Interviewer: The target is a CinA C-terminal domain-containing protein from Lactobacillales, possibly just one domain of it: MTLEETLVNELLSRHITITAAESLTAGEFQSTLGNVPGVSEVFEGGFVTYSNQVKEQLLQIPSEVIDENGVVSEPTAIWMANQARSIMNKDLGVSFTGVAGPDTLEGDPAGTVWIGIAYGTQYTYAKQFHFTGDRNQIRAAAVKAGLEMALDMIHRY

The starting design is a 94-residue minibinder: MDEKVLNAKDFRPYYEEIKDELAKFLSQPLTNETARKLARFMKKKGYSLEKINQILMYIAFHYARKNGIKSTGIEVRLDDDGDVYVDIKFSNEQ

This is the structural model for those sequences.
Amino acid sequence: MTLEETLVNELLSRHITITAAESLTAGEFQSTLGNVPGVSEVFEGGFVTYSNQVKEQLLQIPSEVIDENGVVSEPTAIWMANQARSIMNKDLGVSFTGVAGPDTLEGDPAGTVWIGIAYGTQYTYAKQFHFTGDRNQIRAAAVKAGLEMALDMIHRY
Amino acid sequence: MDEKVLNAKDFRPYYEEIKDELAKFLSQPLTNETARKLARFMKKKGYSLEKINQILMYIAFHYARKNGIKSTGIEVRLDDDGDVYVDIKFSNEQ
């Protein structure tokens, strides 16, 4: 089974719902979930928040979080995941913020990605990754890591 | 002025409503005991766990930034008695 098939089957069997907030990955994580038949029972939709303004407006992230910490950061990734989960009223939120390249952002080189997880209000964290490759390879690596982090989270609970 | 920035409005009215209790909280170290007291106060004011979690996230990450803390984990839930339980974990592990 593919990684996304494994994740969706686990979500279905455990009755866990999922949403996402995507910046650099631009909807690729959610599209990957959409490849799995039956996913609509656990995934109703999510967010593509490519700009700071859209993160603030749609996800209700305080502007101070982004202004003080940067858009590619642990707090921003966690806020993105939590706000997506909260607004969509889902169990699990997954977020992606980072630098797809080729240019740097906020002093971070291409491939710098924070992926956030929020499982209820009970467990929130983020991990930083340094992927290599071109823009599309960085996005694809981030999606794979997000699927792995989501699967790891639900296995812990 | 553009009033469409809803996320700022969602947090600032709540902060203004609790600012005296927040000031008492911020006059002492951020510990699980002090965080739980603030959370219980917010619960009594009618705040949902979602809003309590968001406020604590904001405060905890602000505290972590000011104190050079590298990793922050937050848990907010109801205990068996229906009271708010809070656990904030700070780590400087590299």

Where do they meet?

Designer: The binder's third helix lies across a helical patch of the target around Trp79, flanked by Pro62, Glu68, Asn82 and Arg85. Its first strand runs beside the target's Thr121 to Tyr125. Every structure here, and every gain, loss or tie, is a computational estimate, not a measurement. Each mutant is compared with the parent, the best design so far.

Interviewer: Binder loop residue Asn7 touches target Gln60. On the strand, Ile74 grazes target residues 121 to 124, and Glu75 rests on target Gln122. True or false: Asn7→Thr + Ile74→Val + Glu75→Leu strengthens binding.

Designer: False; predicted binding gets much weaker. The mutant cannot be placed reliably on the target, so its contacts offer no explanation and no single replacement can be blamed.

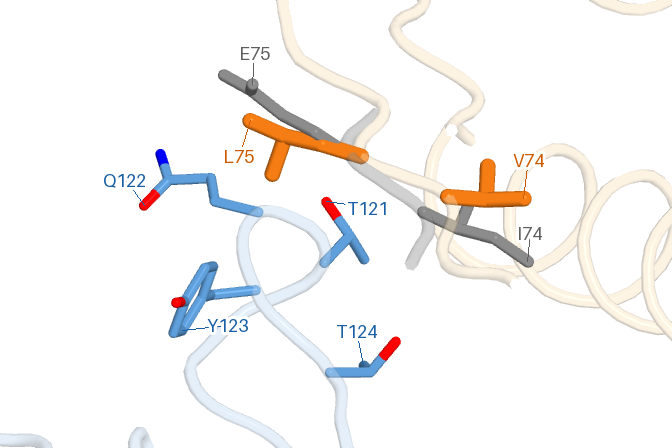
Ile74→Val and Glu75→Leu laid onto the parent's pose near target Thr121 to Thr124, with old side chains gray, new ones orange and target residues blue. Throughout, dashed lines are the polar contacts of just the one model drawn; only those that persist from model to model count as bonds in the text.

Interviewer: Tyr58, in the third helix, lies against target Pro62, Glu64, Val65 and Trp79. Does Tyr58→Leu help or harm?

Designer: It helps, in the prediction, and becomes the parent. Leucine keeps only target Pro62 and Trp79, while binder Phe61 now reaches Trp79 too. A smaller, wholly nonpolar side chain probably lets the helix settle better around the tryptophan.

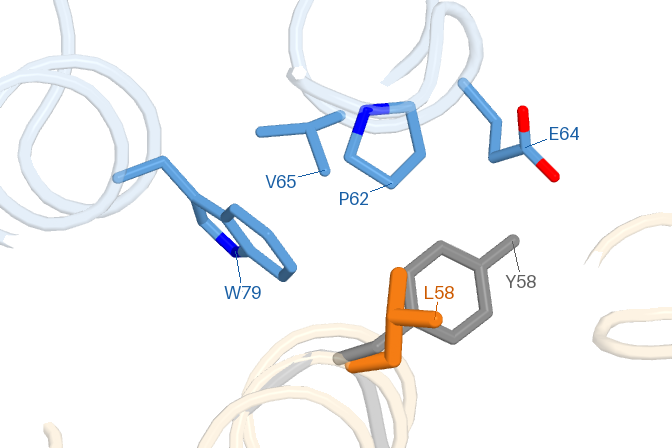
Tyr58→Leu with target Pro62, Glu64, Val65 and Trp79.

Interviewer: Ser71, on the strand, hydrogen-bonds to target Glu74. Does Ser71→His make the binder stick better?

Designer: Yes, modelled binding improves, and the histidine is carried forward. It keeps that bond. Binder Arg65 trades a salt bridge with target Glu68 for a hydrogen bond to its backbone, and binder Gln94 gains contacts with target Lys127 and Gln128. The benefit may come from a shift in how the binder sits.

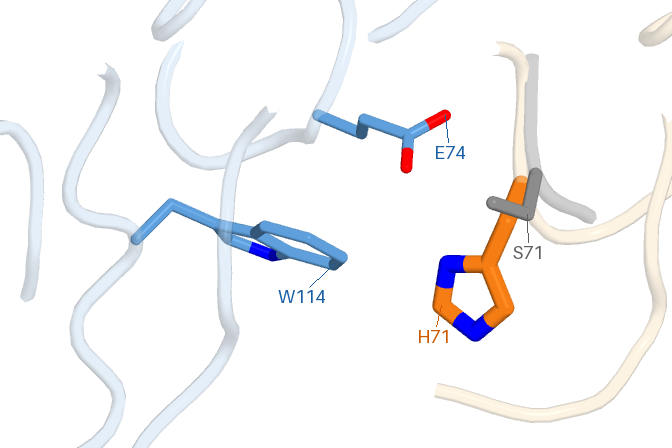
Ser71→His with target Glu74 and Trp114.

Interviewer: Loop residue Pro29 has no lasting target contact. In the third helix, Asn53 hydrogen-bonds to target Asn82 and touches Thr121, while Gln54 lies on target Trp79 and bonds to Gln83. True or false: Pro29→Glu + Asn53→Gln + Gln54→Glu strengthens binding.

Designer: False; computed binding falls sharply. Those contacts survive, and Gln53 adds a bond to the target's Thr121 backbone, though binder Phe11 leaves Trp79. The contacts hardly explain so large a drop. A charge beside the tryptophan could be costly, but three things change together.

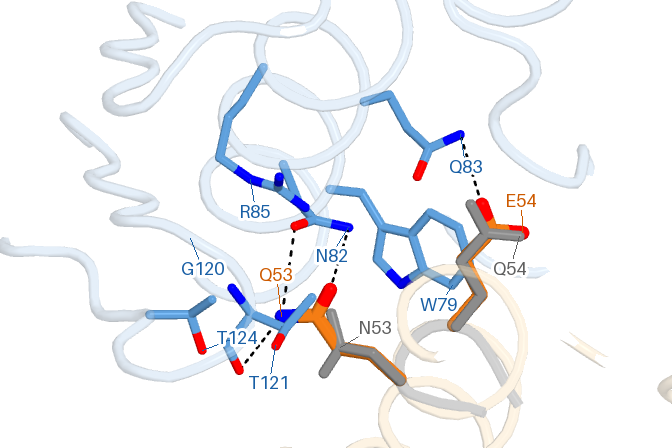
Asn53→Gln and Gln54→Glu with target Trp79, Asn82, Gln83 and Thr121.

Interviewer: The binder's C-terminal Gln94 touches target Lys127 and Gln128, hydrogen-bonding to the latter's backbone. Is Gln94→Phe a help or a harm?

Designer: A predicted harm. Phenylalanine retains only the Lys127 contact. Its ring cannot replace the amide's hydrogen bond, which likely matters at this polar edge.

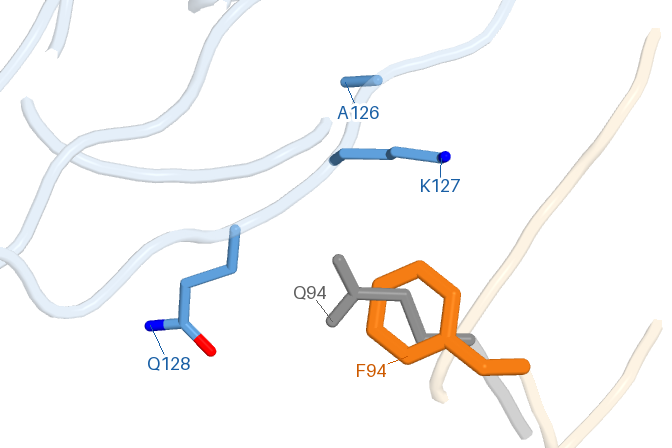
Gln94→Phe with target Ala126, Lys127 and Gln128.

Interviewer: Phe25, in the first helix, has no regular target contact. His62, in the third, hydrogen-bonds to target Glu68, and strand residue Gly73 brushes target Thr124. Does Phe25→Leu + His62→Arg + Gly73→Lys improve binding?

Designer: Yes, the predictions favor it, and all three enter the parent. Arg62 forms a salt bridge with target Glu68, Lys73 lies against target Tyr125, and Leu25 stays outside the interface. Positive charge plausibly suits this glutamate-rich surface, but the credit cannot be divided.

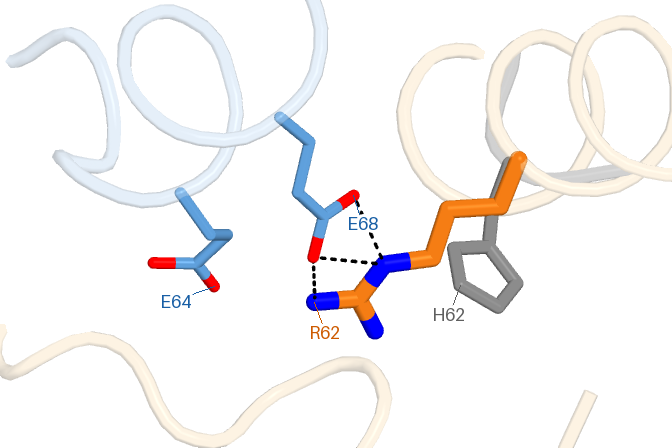
His62→Arg with target Glu64 and Glu68.

Interviewer: Phe11, in the N-terminal loop, touches target Pro62 and Trp79. True or false: Phe11→Asp strengthens binding.

Designer: False; predicted binding is essentially unchanged, so phenylalanine stays. Aspartate loses both contacts, suggesting that this loop adds little to what the helix provides.

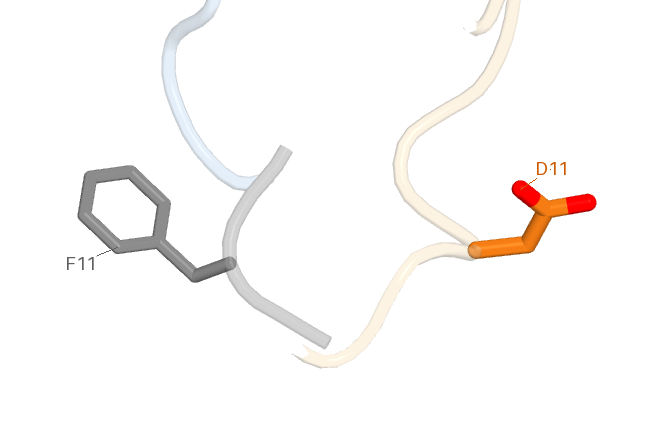
Phe11→Asp, with the parent laid onto the mutant's pose and no target residue near enough to draw.

Interviewer: Take Pro29→Glu alone, in its loop clear of the target. Help or harm?

Designer: Neither, by the estimate. Glutamate finds no partner on the target either, and the loop apparently tolerates losing proline's rigidity.

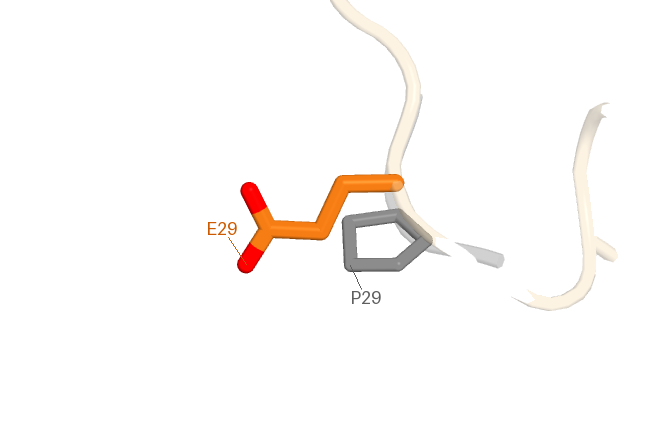
Pro29→Glu, with no target residue in drawing range.

Interviewer: And Asn53→Gln alone, where the asparagine meets target Asn82 and Thr121? Does that stick better?

Designer: No, modelled binding stays roughly where it is. The longer amide keeps both contacts and again bonds to the Thr121 backbone. An extra hydrogen bond need not pay, perhaps because it only replaces one to water.

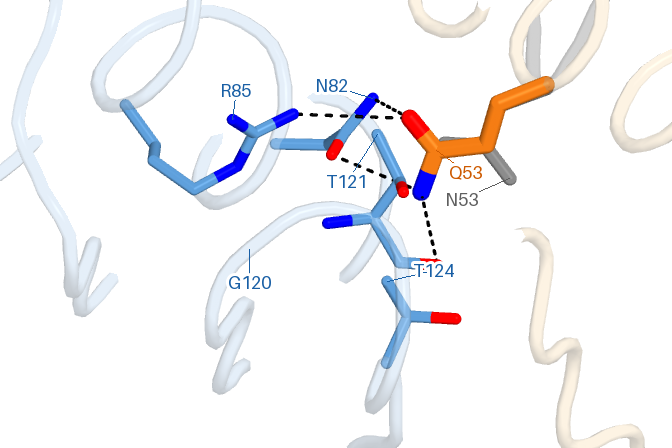
Asn53→Gln with target Asn82, Arg85 and Thr121.

Interviewer: Glu50, in the third helix, makes a salt bridge with target Arg85 and a hydrogen bond to Ser86. True or false: Glu50→Asp strengthens binding.

Designer: False; the prediction barely moves. Aspartate keeps both interactions, so either acid seems long enough.

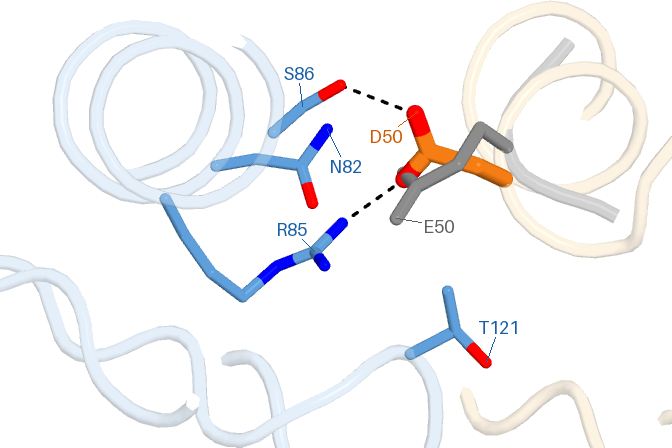
Glu50→Asp with target Asn82, Arg85 and Ser86.

Interviewer: Try Pro29→Glu + Asn53→Gln + Gln54→Glu on the present parent, where Pro29 is still free, Asn53 meets target Asn82 and Thr121, and Gln54 meets target Trp79 and Gln83. Help or harm?

Designer: It harms predicted binding. Gln53 behaves as before, while Glu54 stays on Trp79 but loses the Gln83 bond. Since the other two replacements are neutral singly, suspicion falls on Gln54→Glu, although a combined effect remains possible. This set fares badly with or without that bond, so the likelier problem is a charge partly shielded from water.

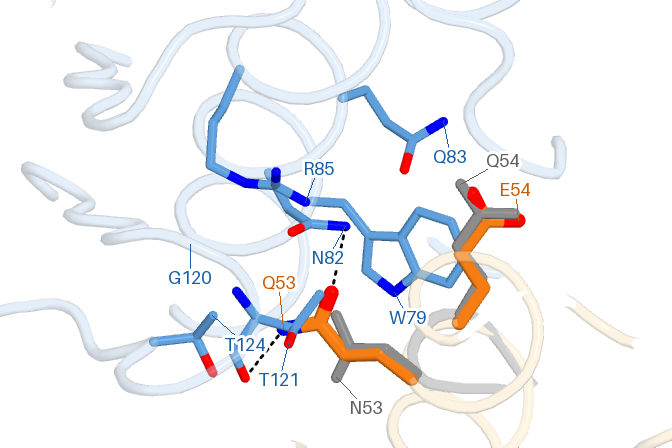
Asn53→Gln and Gln54→Glu beside target Trp79, Asn82, Gln83 and Thr121.

Interviewer: Arg36, in the second helix, makes no sustained target contact. Does Arg36→Glu tighten binding?

Designer: No, computed binding holds level. Binder Ala8 picks up a contact with target Glu64, but Glu36 remains off the interface, probably too distant for its charge to matter.

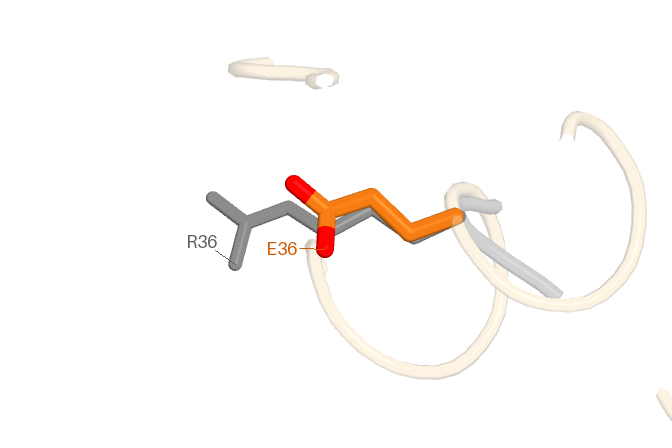
Arg36→Glu, with no target residue close enough to show.

Interviewer: Strand residue Lys70 only skims target Glu74. True or false: Lys70→Glu strengthens binding.

Designer: False; it is a predicted tie. The new acid also just skims Glu74. Any repulsion is presumably softened by water.

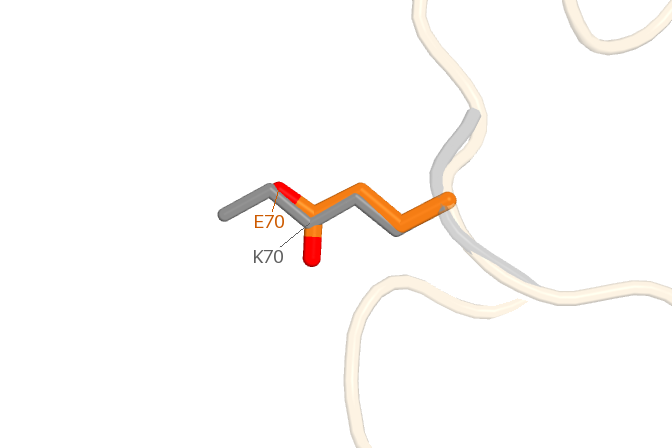
Lys70→Glu, with no target residue near enough to draw.

Interviewer: Asn53 bonds to target Asn82 and touches Thr121, Arg62 pairs with target Glu68, and strand residue Thr72 has a backbone-mediated hydrogen bond with target Glu74. Does Asn53→Leu + Arg62→Tyr + Thr72→Met help or harm?

Designer: It harms greatly, in the prediction. All three polar links vanish. Leu53 keeps only Thr121, Tyr62 has no stable partner, and Met72 makes only glancing contacts. Binder Phe61 also leaves target Trp79. New nonpolar contact apparently cannot repay these losses, though their shares are unknown.

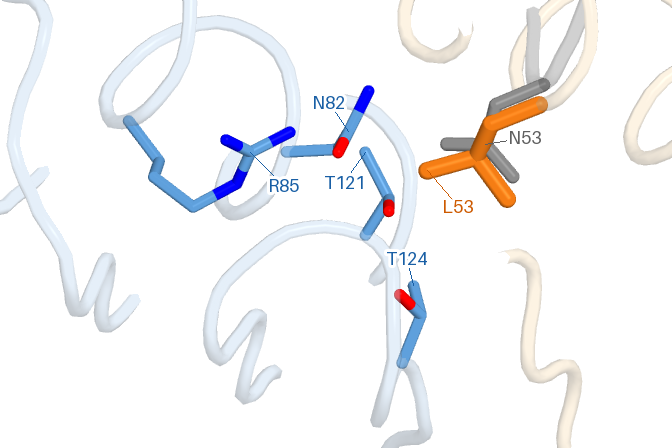
Asn53→Leu with target Asn82, Arg85, Thr121 and Thr124.

Interviewer: Glu17, in the first helix, does not engage the target. Does Glu17→Lys make the binder stick better?

Designer: No, expected binding is about the same. Lysine reaches nothing on the target, and binder Phe11 slips off target Pro62 at no evident cost. Positive charge without a partner seems to buy nothing.

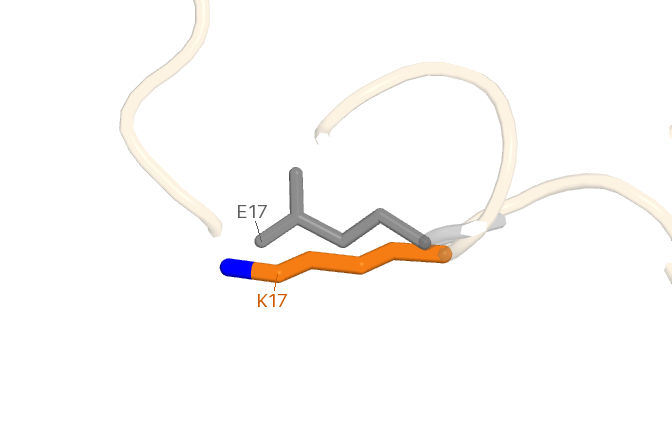
Glu17→Lys, with no target residue in drawing range.

Interviewer: Back to Lys70, at the fringe of target Glu74. True or false: Lys70→Arg strengthens binding.

Designer: False; modelled binding is essentially unchanged. Arginine makes the same faint contact. With either charge tolerated, this position probably contributes little.

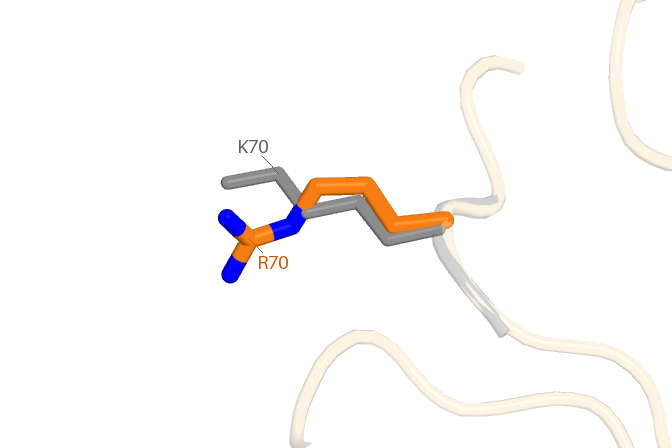
Lys70→Arg, with no target residue close enough to show.

Interviewer: Binder Glu75 rests on target Gln122. Is Glu75→Lys a help or a harm?

Designer: Neither, as predicted, so glutamate stays. Lysine keeps Gln122 and adds target Tyr123. The contact may rely on the carbon stem both side chains share more than on charge.

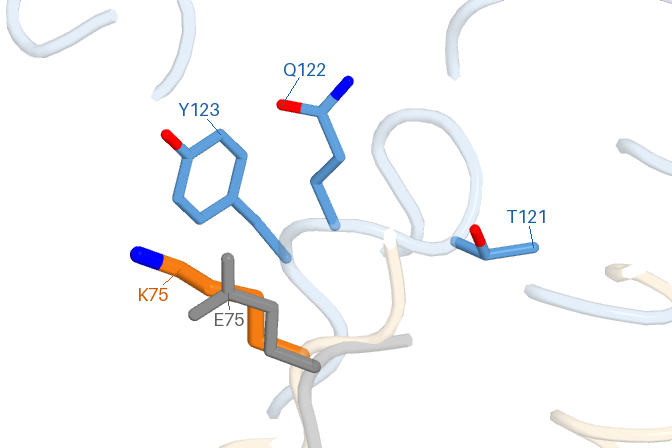
Glu75→Lys with target Thr121, Gln122 and Tyr123.

Interviewer: Lys73, within the strand, lies against target Tyr125. Does Lys73→Pro improve binding?

Designer: No, predicted binding is far worse. Proline only brushes target Thr124 and Tyr125. Binder Thr72 loses its bond with target Glu74, and binder Leu58 comes off target Trp79. Proline lacks a backbone NH and restricts the chain, so it probably distorts the strand and unseats the helix.

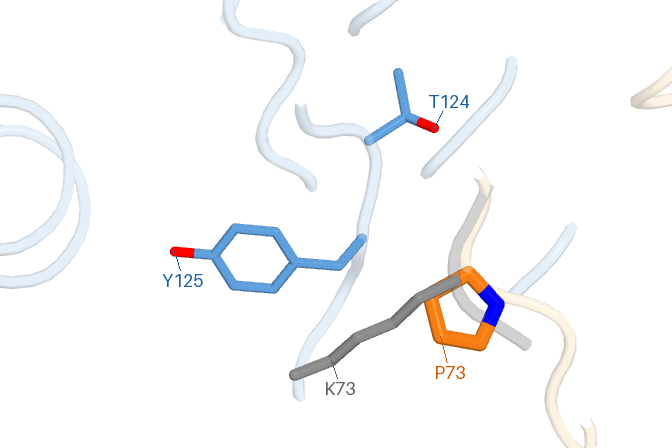
Lys73→Pro with target Thr124 and Tyr125.

Interviewer: Which design comes out best overall?

Designer: The one carrying Phe25→Leu + Tyr58→Leu + His62→Arg + Ser71→His + Gly73→Lys. It is predicted to bind far better than the start, with a confidently modelled interface.

Its sequence is: MDEKVLNAKDFRPYYEEIKDELAKLLSQPLTNETARKLARFMKKKGYSLEKINQILMLIAFRYARKNGIKHTKIEVRLDDDGDVYVDIKFSNEQ

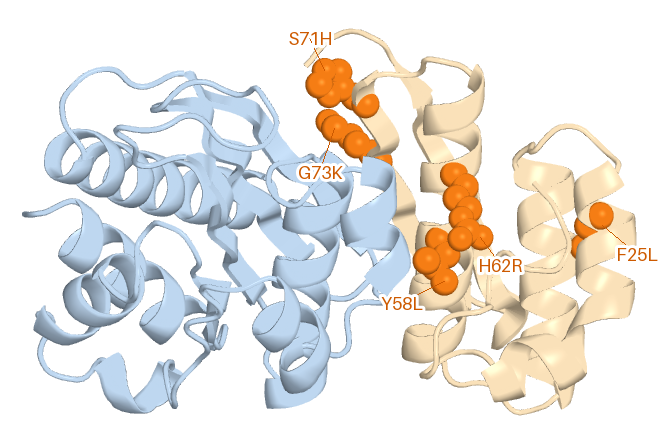
The whole final complex, with the target pale blue, the binder pale orange and side chains that differ from the start as orange spheres.

Interviewer: What does this target want from a binder?

Designer: The predictions favor a helix that surrounds target Trp79 with nonpolar side chains: binder Met57, Leu58 and Phe61, with leucine preferred to tyrosine at 58. Around that core, the favored designs have an acid at binder position 50 for target Arg85, an amide at 53 for Asn82, uncharged glutamine at 54 for Gln83, and arginine at 62 for Glu68, though the arginine's benefit is not isolated.

They also favor an intact binder strand, with His71 and Thr72 bonding to target Glu74, Lys73 against target Tyr125, and binder Ile74 and Val76 making backbone-mediated bonds with target Thr124 and Thr121. At binder position 94, glutamine suits the target's Gln128 backbone.

They disfavor proline at 73, phenylalanine at 94, trading several polar links for nonpolar contacts at once and, less certainly, an acid at 54. The charge changes tried at binder positions 11, 17, 29, 36, 70 and 75 make little predicted difference.